Changing a minibinder against Mycobacterium SecD

Our target is the putative protein export protein SecD from Mycobacterium: MSATAIARLTSAILLGALSCGCHTTQHPAAPTPSSATTSTTPSVAPAPRIAPLPVRPVEKSQPTSPDKCPAVDPVAPAPPANVLVTCDLARTTRYTLGPETTRLELTRVDAPKPLTSDFYQVILTMDPASATAWAAFTAAHPHAHIAFVRDDLVLEAPMIENQVTSGQIALTTQTAQAAAQLAQLAGRPA

Our starting design is a minibinder of 66 residues: QKEEDRFLKKQALKNLKYKQKQMREWMRALDDDDDDDKEYRKKRFKKMRKQIKEALKKLFNKEQQQ

Nothing here has been tested at the bench; the structures and the effects on binding are all computed.

Let's walk across the site. The binder's first helix runs past target Ala170, Pro158, Glu156 and His145, and sets binder Trp26 against target Pro63. An acidic binder loop then passes target Lys68, and the second helix returns past target Pro66 toward Phe119 and Thr116. Each candidate is built on the current lead and compared with it, beginning with the starting design.

1. Introducing E4R is predicted to leave binding essentially intact. Binder Glu4, early in the first helix, only grazes target Gln168, and the arginine finds no lasting partner, although binder Ala12 picks up target Leu115. This position is probably too peripheral for a charge reversal to matter. We keep the starting design.

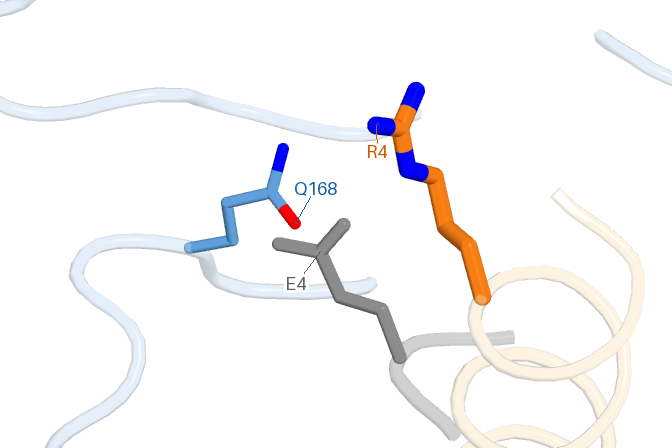
E4R beside target Gln168, with the old side chain in gray, the new one in orange and the target in blue. Each close-up shows one of several predicted models, with close polar atoms joined by dashes; only those that persist from model to model count as bonds in the text.

2. For this binder, K19M/R44Q/A55P is expected to hinder binding. In the current lead, binder Lys19 forms a salt bridge with target Glu156, Arg44 hydrogen-bonds to the target backbone at Thr64 and Thr92, and Ala55 rests against target Thr116 and Phe119. The candidate cannot be placed reliably, so we reason from chemistry: methionine cannot keep a salt bridge, glutamine has less reach than arginine, and proline tends to disrupt a helix.

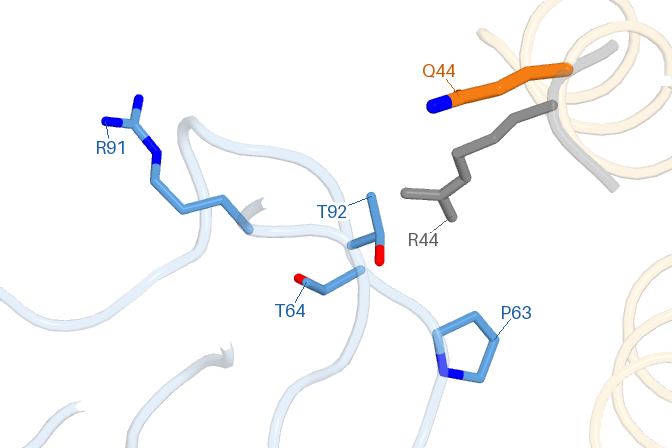
R44Q laid onto the earlier design's pose, near target Pro63, Thr64, Arg91 and Thr92.

3. Given Q11G/R44K/A55L, the binder is predicted to bind far worse. Binder Gln11 normally hydrogen-bonds to the backbone of target Ala170; glycine removes that side chain and may loosen the helix. Lysine offers fewer hydrogen-bond donors than Arg44, and leucine may crowd the space Ala55 fills beside target Phe119. With no dependable structure, these remain inferences.

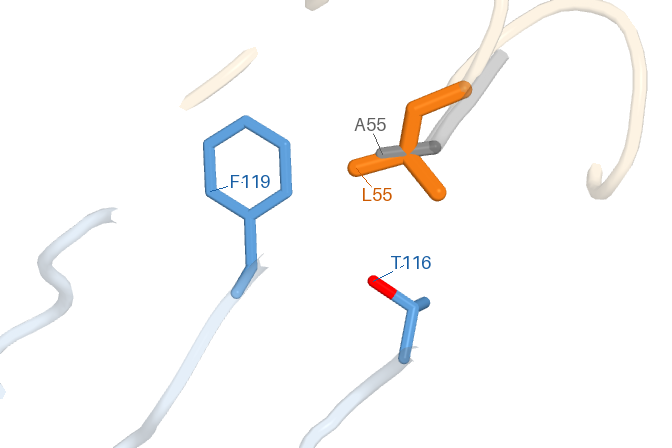
A55L beside target Thr116 and Phe119.

4. The computed effect of E4T/K19R/D35L on binding is detrimental. Binder Glu4 and the loop residue Asp35 only skim target Gln168 and Lys68, respectively, while Lys19 pairs with target Glu156. Arginine keeps that positive charge in a different shape, and leucine removes a negative charge near Lys68. Either could matter, but the candidate's placement is too uncertain to say.

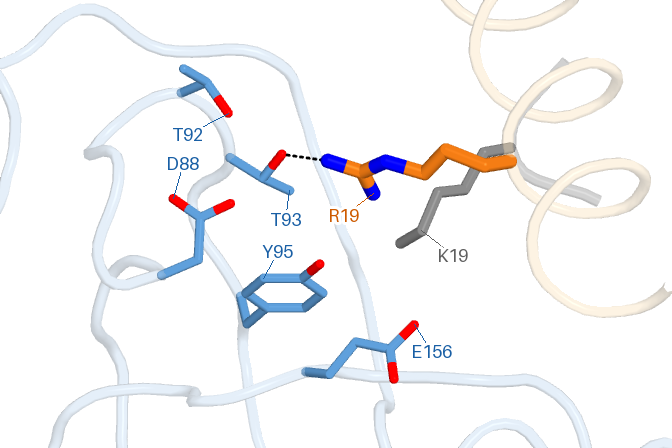
K19R among target Asp88, Thr92, Thr93, Tyr95 and Glu156.

5. Carrying N15V/Q22S/K58N, the binder is now modelled as binding much less readily. In the current lead, binder Asn15 hydrogen-bonds to target Glu156 and lies against Pro158. Binder Gln22 brushes target Ser61 and His145, and Lys58 reaches target Thr116 and Ser117. No trustworthy arrangement emerges, but valine's side chain cannot hydrogen-bond, and the other replacements may be too short for the old contacts.

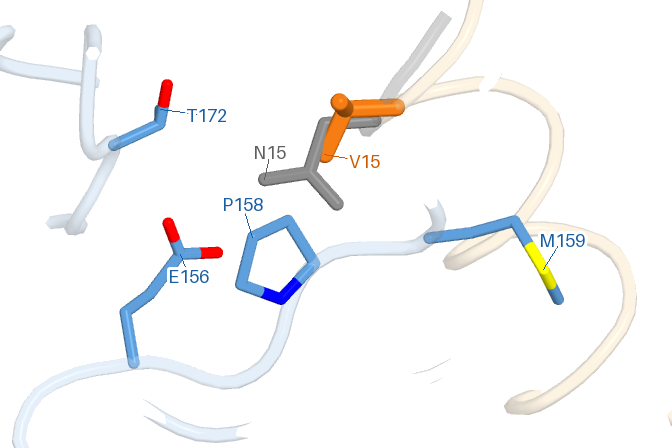
N15V laid onto the earlier design's pose, near target Glu156, Pro158, Met159 and Thr172.

6. Introducing D5L/Q51L/I52N is predicted to lower binding sharply. Binder Asp5 hardly meets the target, but on the second helix Gln51 hydrogen-bonds to target Gln174 and Ile52 leans on target Phe119. The changes put a nonpolar group beside a polar partner and a polar group beside an aromatic ring. That mismatch is a plausible cause, though the new contacts cannot be established.

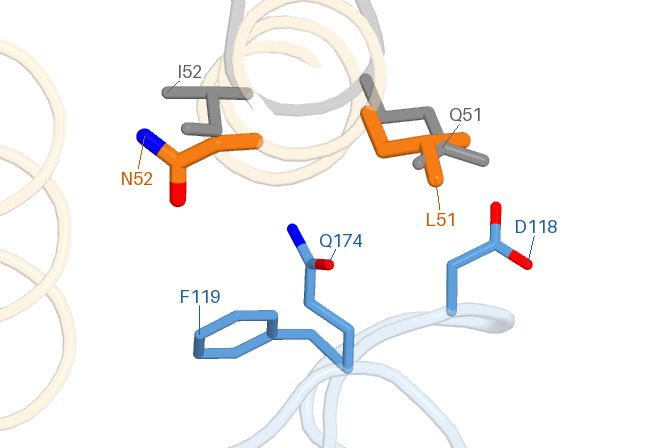
Q51L/I52N near target Asp118, Phe119 and Gln174.

7. For this binder, F7E is predicted to help binding. Binder Phe7 sits loosely beside target Gln163 and Ser166, and glutamate is also only in light contact with that loop. Nearby, binder Gln11 gains a hydrogen bond to the backbone of target Gln168, and Ala12 meets target Leu115. A polar residue may suit this largely polar loop and let the helix settle. This becomes the current lead.

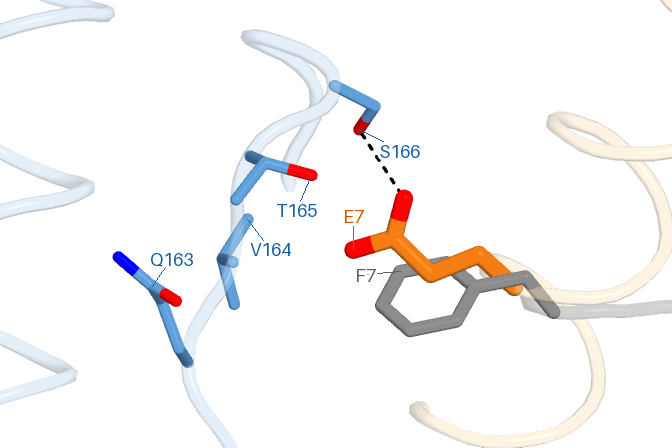
F7E beside target Gln163, Val164, Thr165 and Ser166.

8. If the binder is given W26N, it is expected to bind far worse. The broad ring system of binder Trp26 covers target Ser61, Gln62, Pro63 and Thr93, whereas asparagine reaches only Pro63. Contacts shift along the helix too, with binder Asn15 leaving target Glu156 and Pro158 for the backbone of Ala170. Since this change comes alone, it suggests that the large side chain anchors the helix. Trp26 stays.

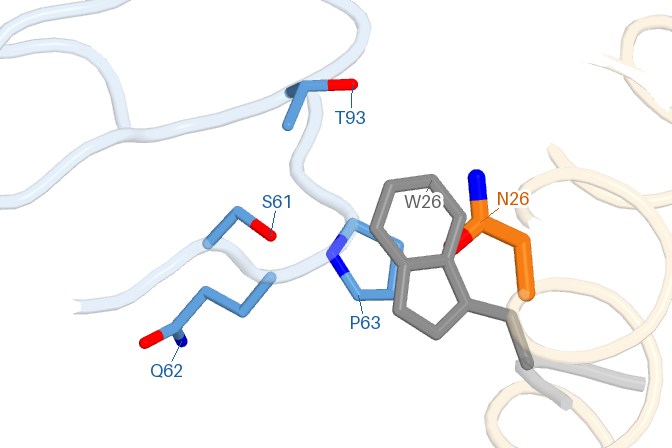
W26N against target Ser61, Gln62, Pro63 and Thr93.

9. The predicted effect of A12V/K14N/Y18F is favorable. All lie on the first helix. Binder Val12 offers target Leu115 more nonpolar surface than alanine does, and Asn14 stays against target Glu161 while adding a hydrogen bond to Asn162. Binder Phe18 gives up tyrosine's hydrogen bond to target His145, but still lies against His145 and Met159 and now reaches Pro158. A closer fit may outweigh binder Asn15 losing target Glu156 and Pro158. The changes go forward together.

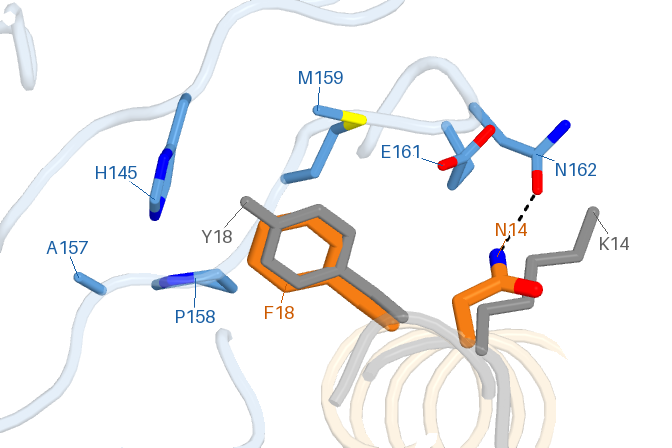
K14N/Y18F near target His145, Pro158, Met159, Glu161 and Asn162.

10. With K9L/Y40W/F45L, the binder is computed to bind more readily. In the current lead, binder Tyr40 has no stable contact, whereas tryptophan lies against target Ser65 and Pro66, and aromatic rings often pair well with proline. Binder Leu45 keeps phenylalanine's contact with target Pro63, and position 9 stays unengaged. Binder Asn15 also recovers target Glu156 and Pro158, while Arg44 loses its bond to target Thr64. Trp40 is a tempting explanation, but it is not tested alone. The whole set enters the current lead.

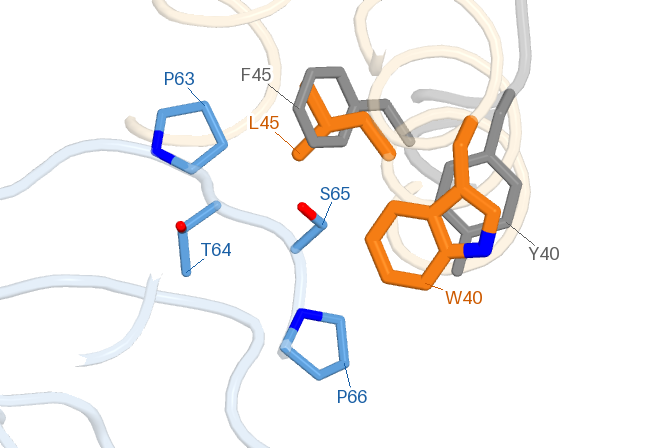
Y40W/F45L along target Pro63, Thr64, Ser65 and Pro66.

11. Introducing W26N into this newer lead is predicted to lower binding. Again, asparagine keeps only target Pro63 from the patch that tryptophan covers, and binder Gln22 loses a hydrogen bond to target Ser61. The intervening changes apparently cannot make up for the missing ring, so we keep tryptophan.

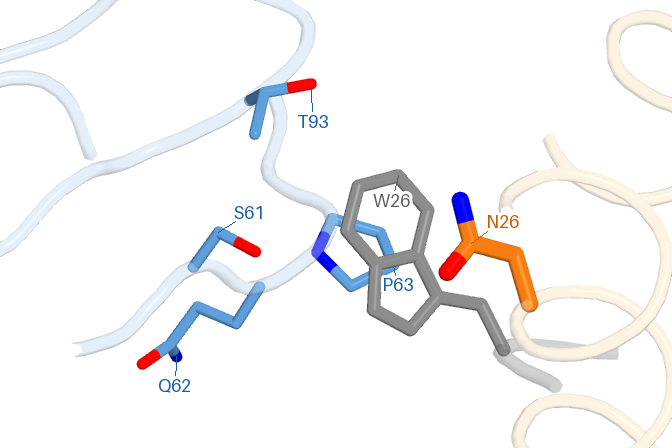
W26N beside target Ser61, Gln62, Pro63 and Thr93.

12. For this binder, E25R is roughly neutral in its predicted effect on binding. Although position 25 is next to binder Trp26, neither glutamate nor arginine holds a contact with the target. Successive residues in a helix point in different directions, which probably explains the contrast. The current lead is unchanged.

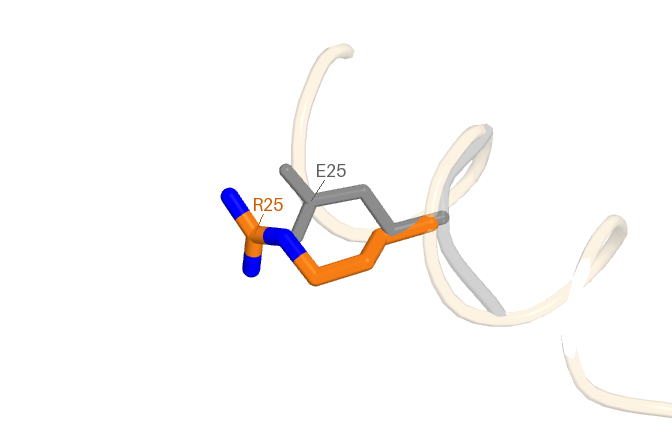
E25R, with no target residue close enough to draw.

13. Given Q11W/L45W/Q51Y, the binder is expected to bind much worse. Binder Trp11 reaches target Phe148, Pro158, Val164 and Ile169, keeping glutamine's backbone bond to Ala170 but not the one to Gln168. Binder Trp45 stays on target Pro63, while Tyr51 meets target Phe119 and drops the hydrogen bond to Gln174. Binder Val12 also loses target Leu115. The extra bulk may disturb the fit and cost more in polar bonds than it returns. We set it aside.

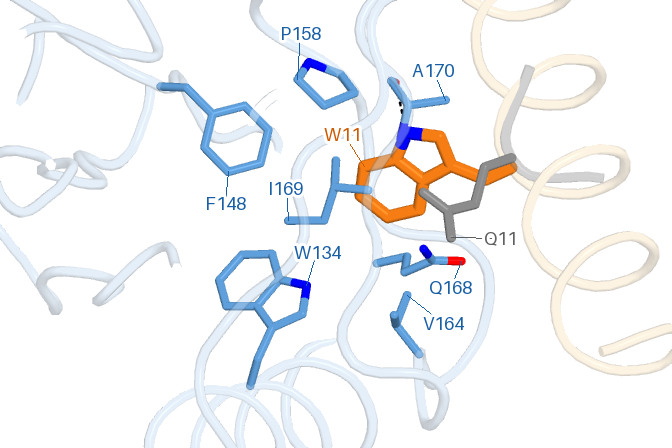
Q11W among target Phe148, Pro158, Val164, Gln168, Ile169 and Ala170.

14. The modelled effect of N15S/L16M/I52S is strongly detrimental. Binder Ser15 preserves asparagine's hydrogen bonds to target Glu156 and Thr172 but no longer reaches Pro158. Binder Met16 still meets target Phe119, whereas Ser52 scarcely reaches the ring that isoleucine rests against. Lost nonpolar contact is a reasonable reading, though we cannot assign it to one change.

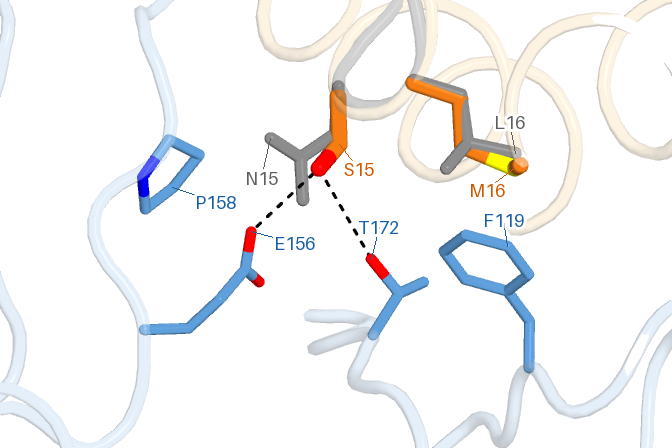
N15S/L16M near target Phe119, Glu156, Pro158 and Thr172.

15. Carrying N15H/W26F/R41M, the binder is predicted to bind about as before. Binder His15 keeps target Glu156 and Pro158, Phe26 covers the same patch as tryptophan, and Met41 follows arginine along target Pro63 and Thr64. Binder Leu30 gains target Pro63, while Lys19 and Asp36 lose their salt bridges to target Glu156 and Lys68. In this company, a smaller aromatic ring seems sufficient at position 26. The current lead stays.

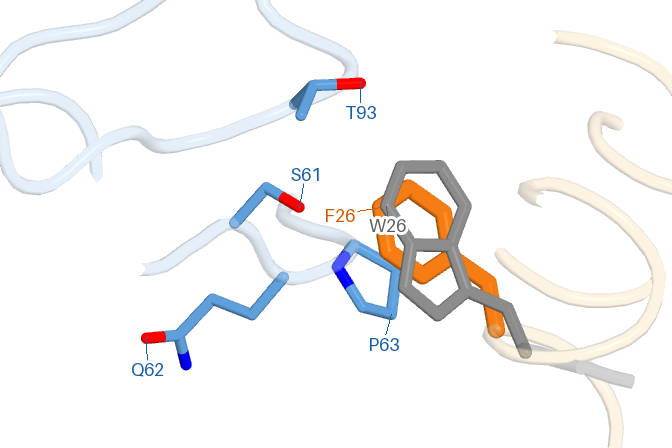
W26F against target Ser61, Gln62, Pro63 and Thr93.

16. Introducing E4R into the current lead is expected to leave binding about the same. Binder Glu4 now rests against target Ser166; arginine keeps that contact and extends to Gln168, while binder Glu7 gains contact with target Thr165. Extra contact at this edge seems to be worth little, and the change is not kept.

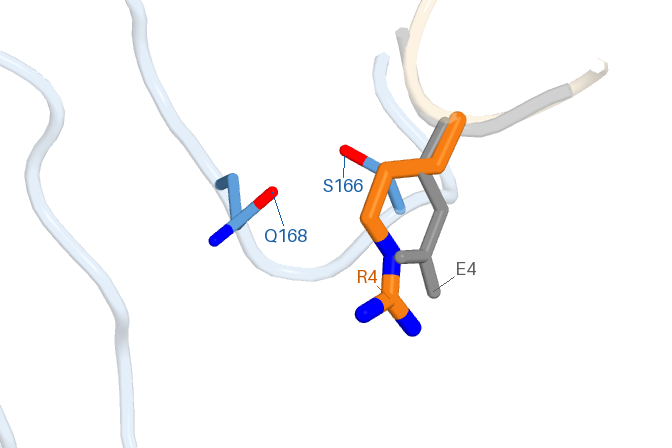
E4R beside target Ser166 and Gln168.

The best design overall is candidate 10, which carries F7E/K9L/A12V/K14N/Y18F/Y40W/F45L. It is predicted to bind far better than the starting design, and its interface is modelled with confidence.

Here is its sequence: QKEEDRELLKQVLNNLKFKQKQMREWMRALDDDDDDDKEWRKKRLKKMRKQIKEALKKLFNKEQQQ

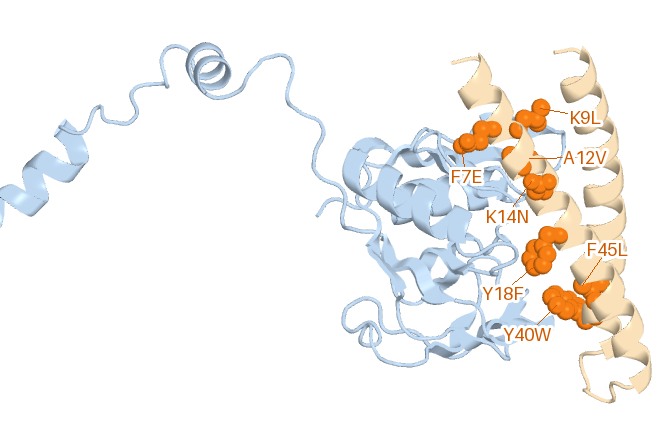
The whole final complex, with the target in pale blue, the binder in pale orange and side chains that differ from the start as orange spheres.

So what does this target want? Most clearly, the predictions favor an aromatic side chain at binder position 26, spread over target Ser61, Gln62, Pro63 and Thr93. They also favor glutamate over phenylalanine at position 7, which in the final design hydrogen-bonds to target Thr165 and Ser166.

The other preferences come from grouped changes and are less certain. For nonpolar contact, the predictions favor binder Val12 against target Leu115, Phe18 against target His145 and Met159, Trp40 against target Pro66, Leu45 against target Pro63, and Leu16, Ile52 and a small Ala55 around target Phe119. For polar contact, they favor binder Gln11 bonding to the target backbone at Gln168 and Ala170, Gln51 bonding to target Gln174, and a residue at 15 that both bonds to target Glu156 and reaches Pro158. The best design also retains its acidic loop beside target Lys68.

The predictions argue against a small polar residue at binder position 26 and, more tentatively, against polar residues at 52, proline or leucine at 55, glycine at 11, and bulky rings in place of the glutamines at 11 and 51. Reversing the charge at 4 or 25 is expected to make little difference.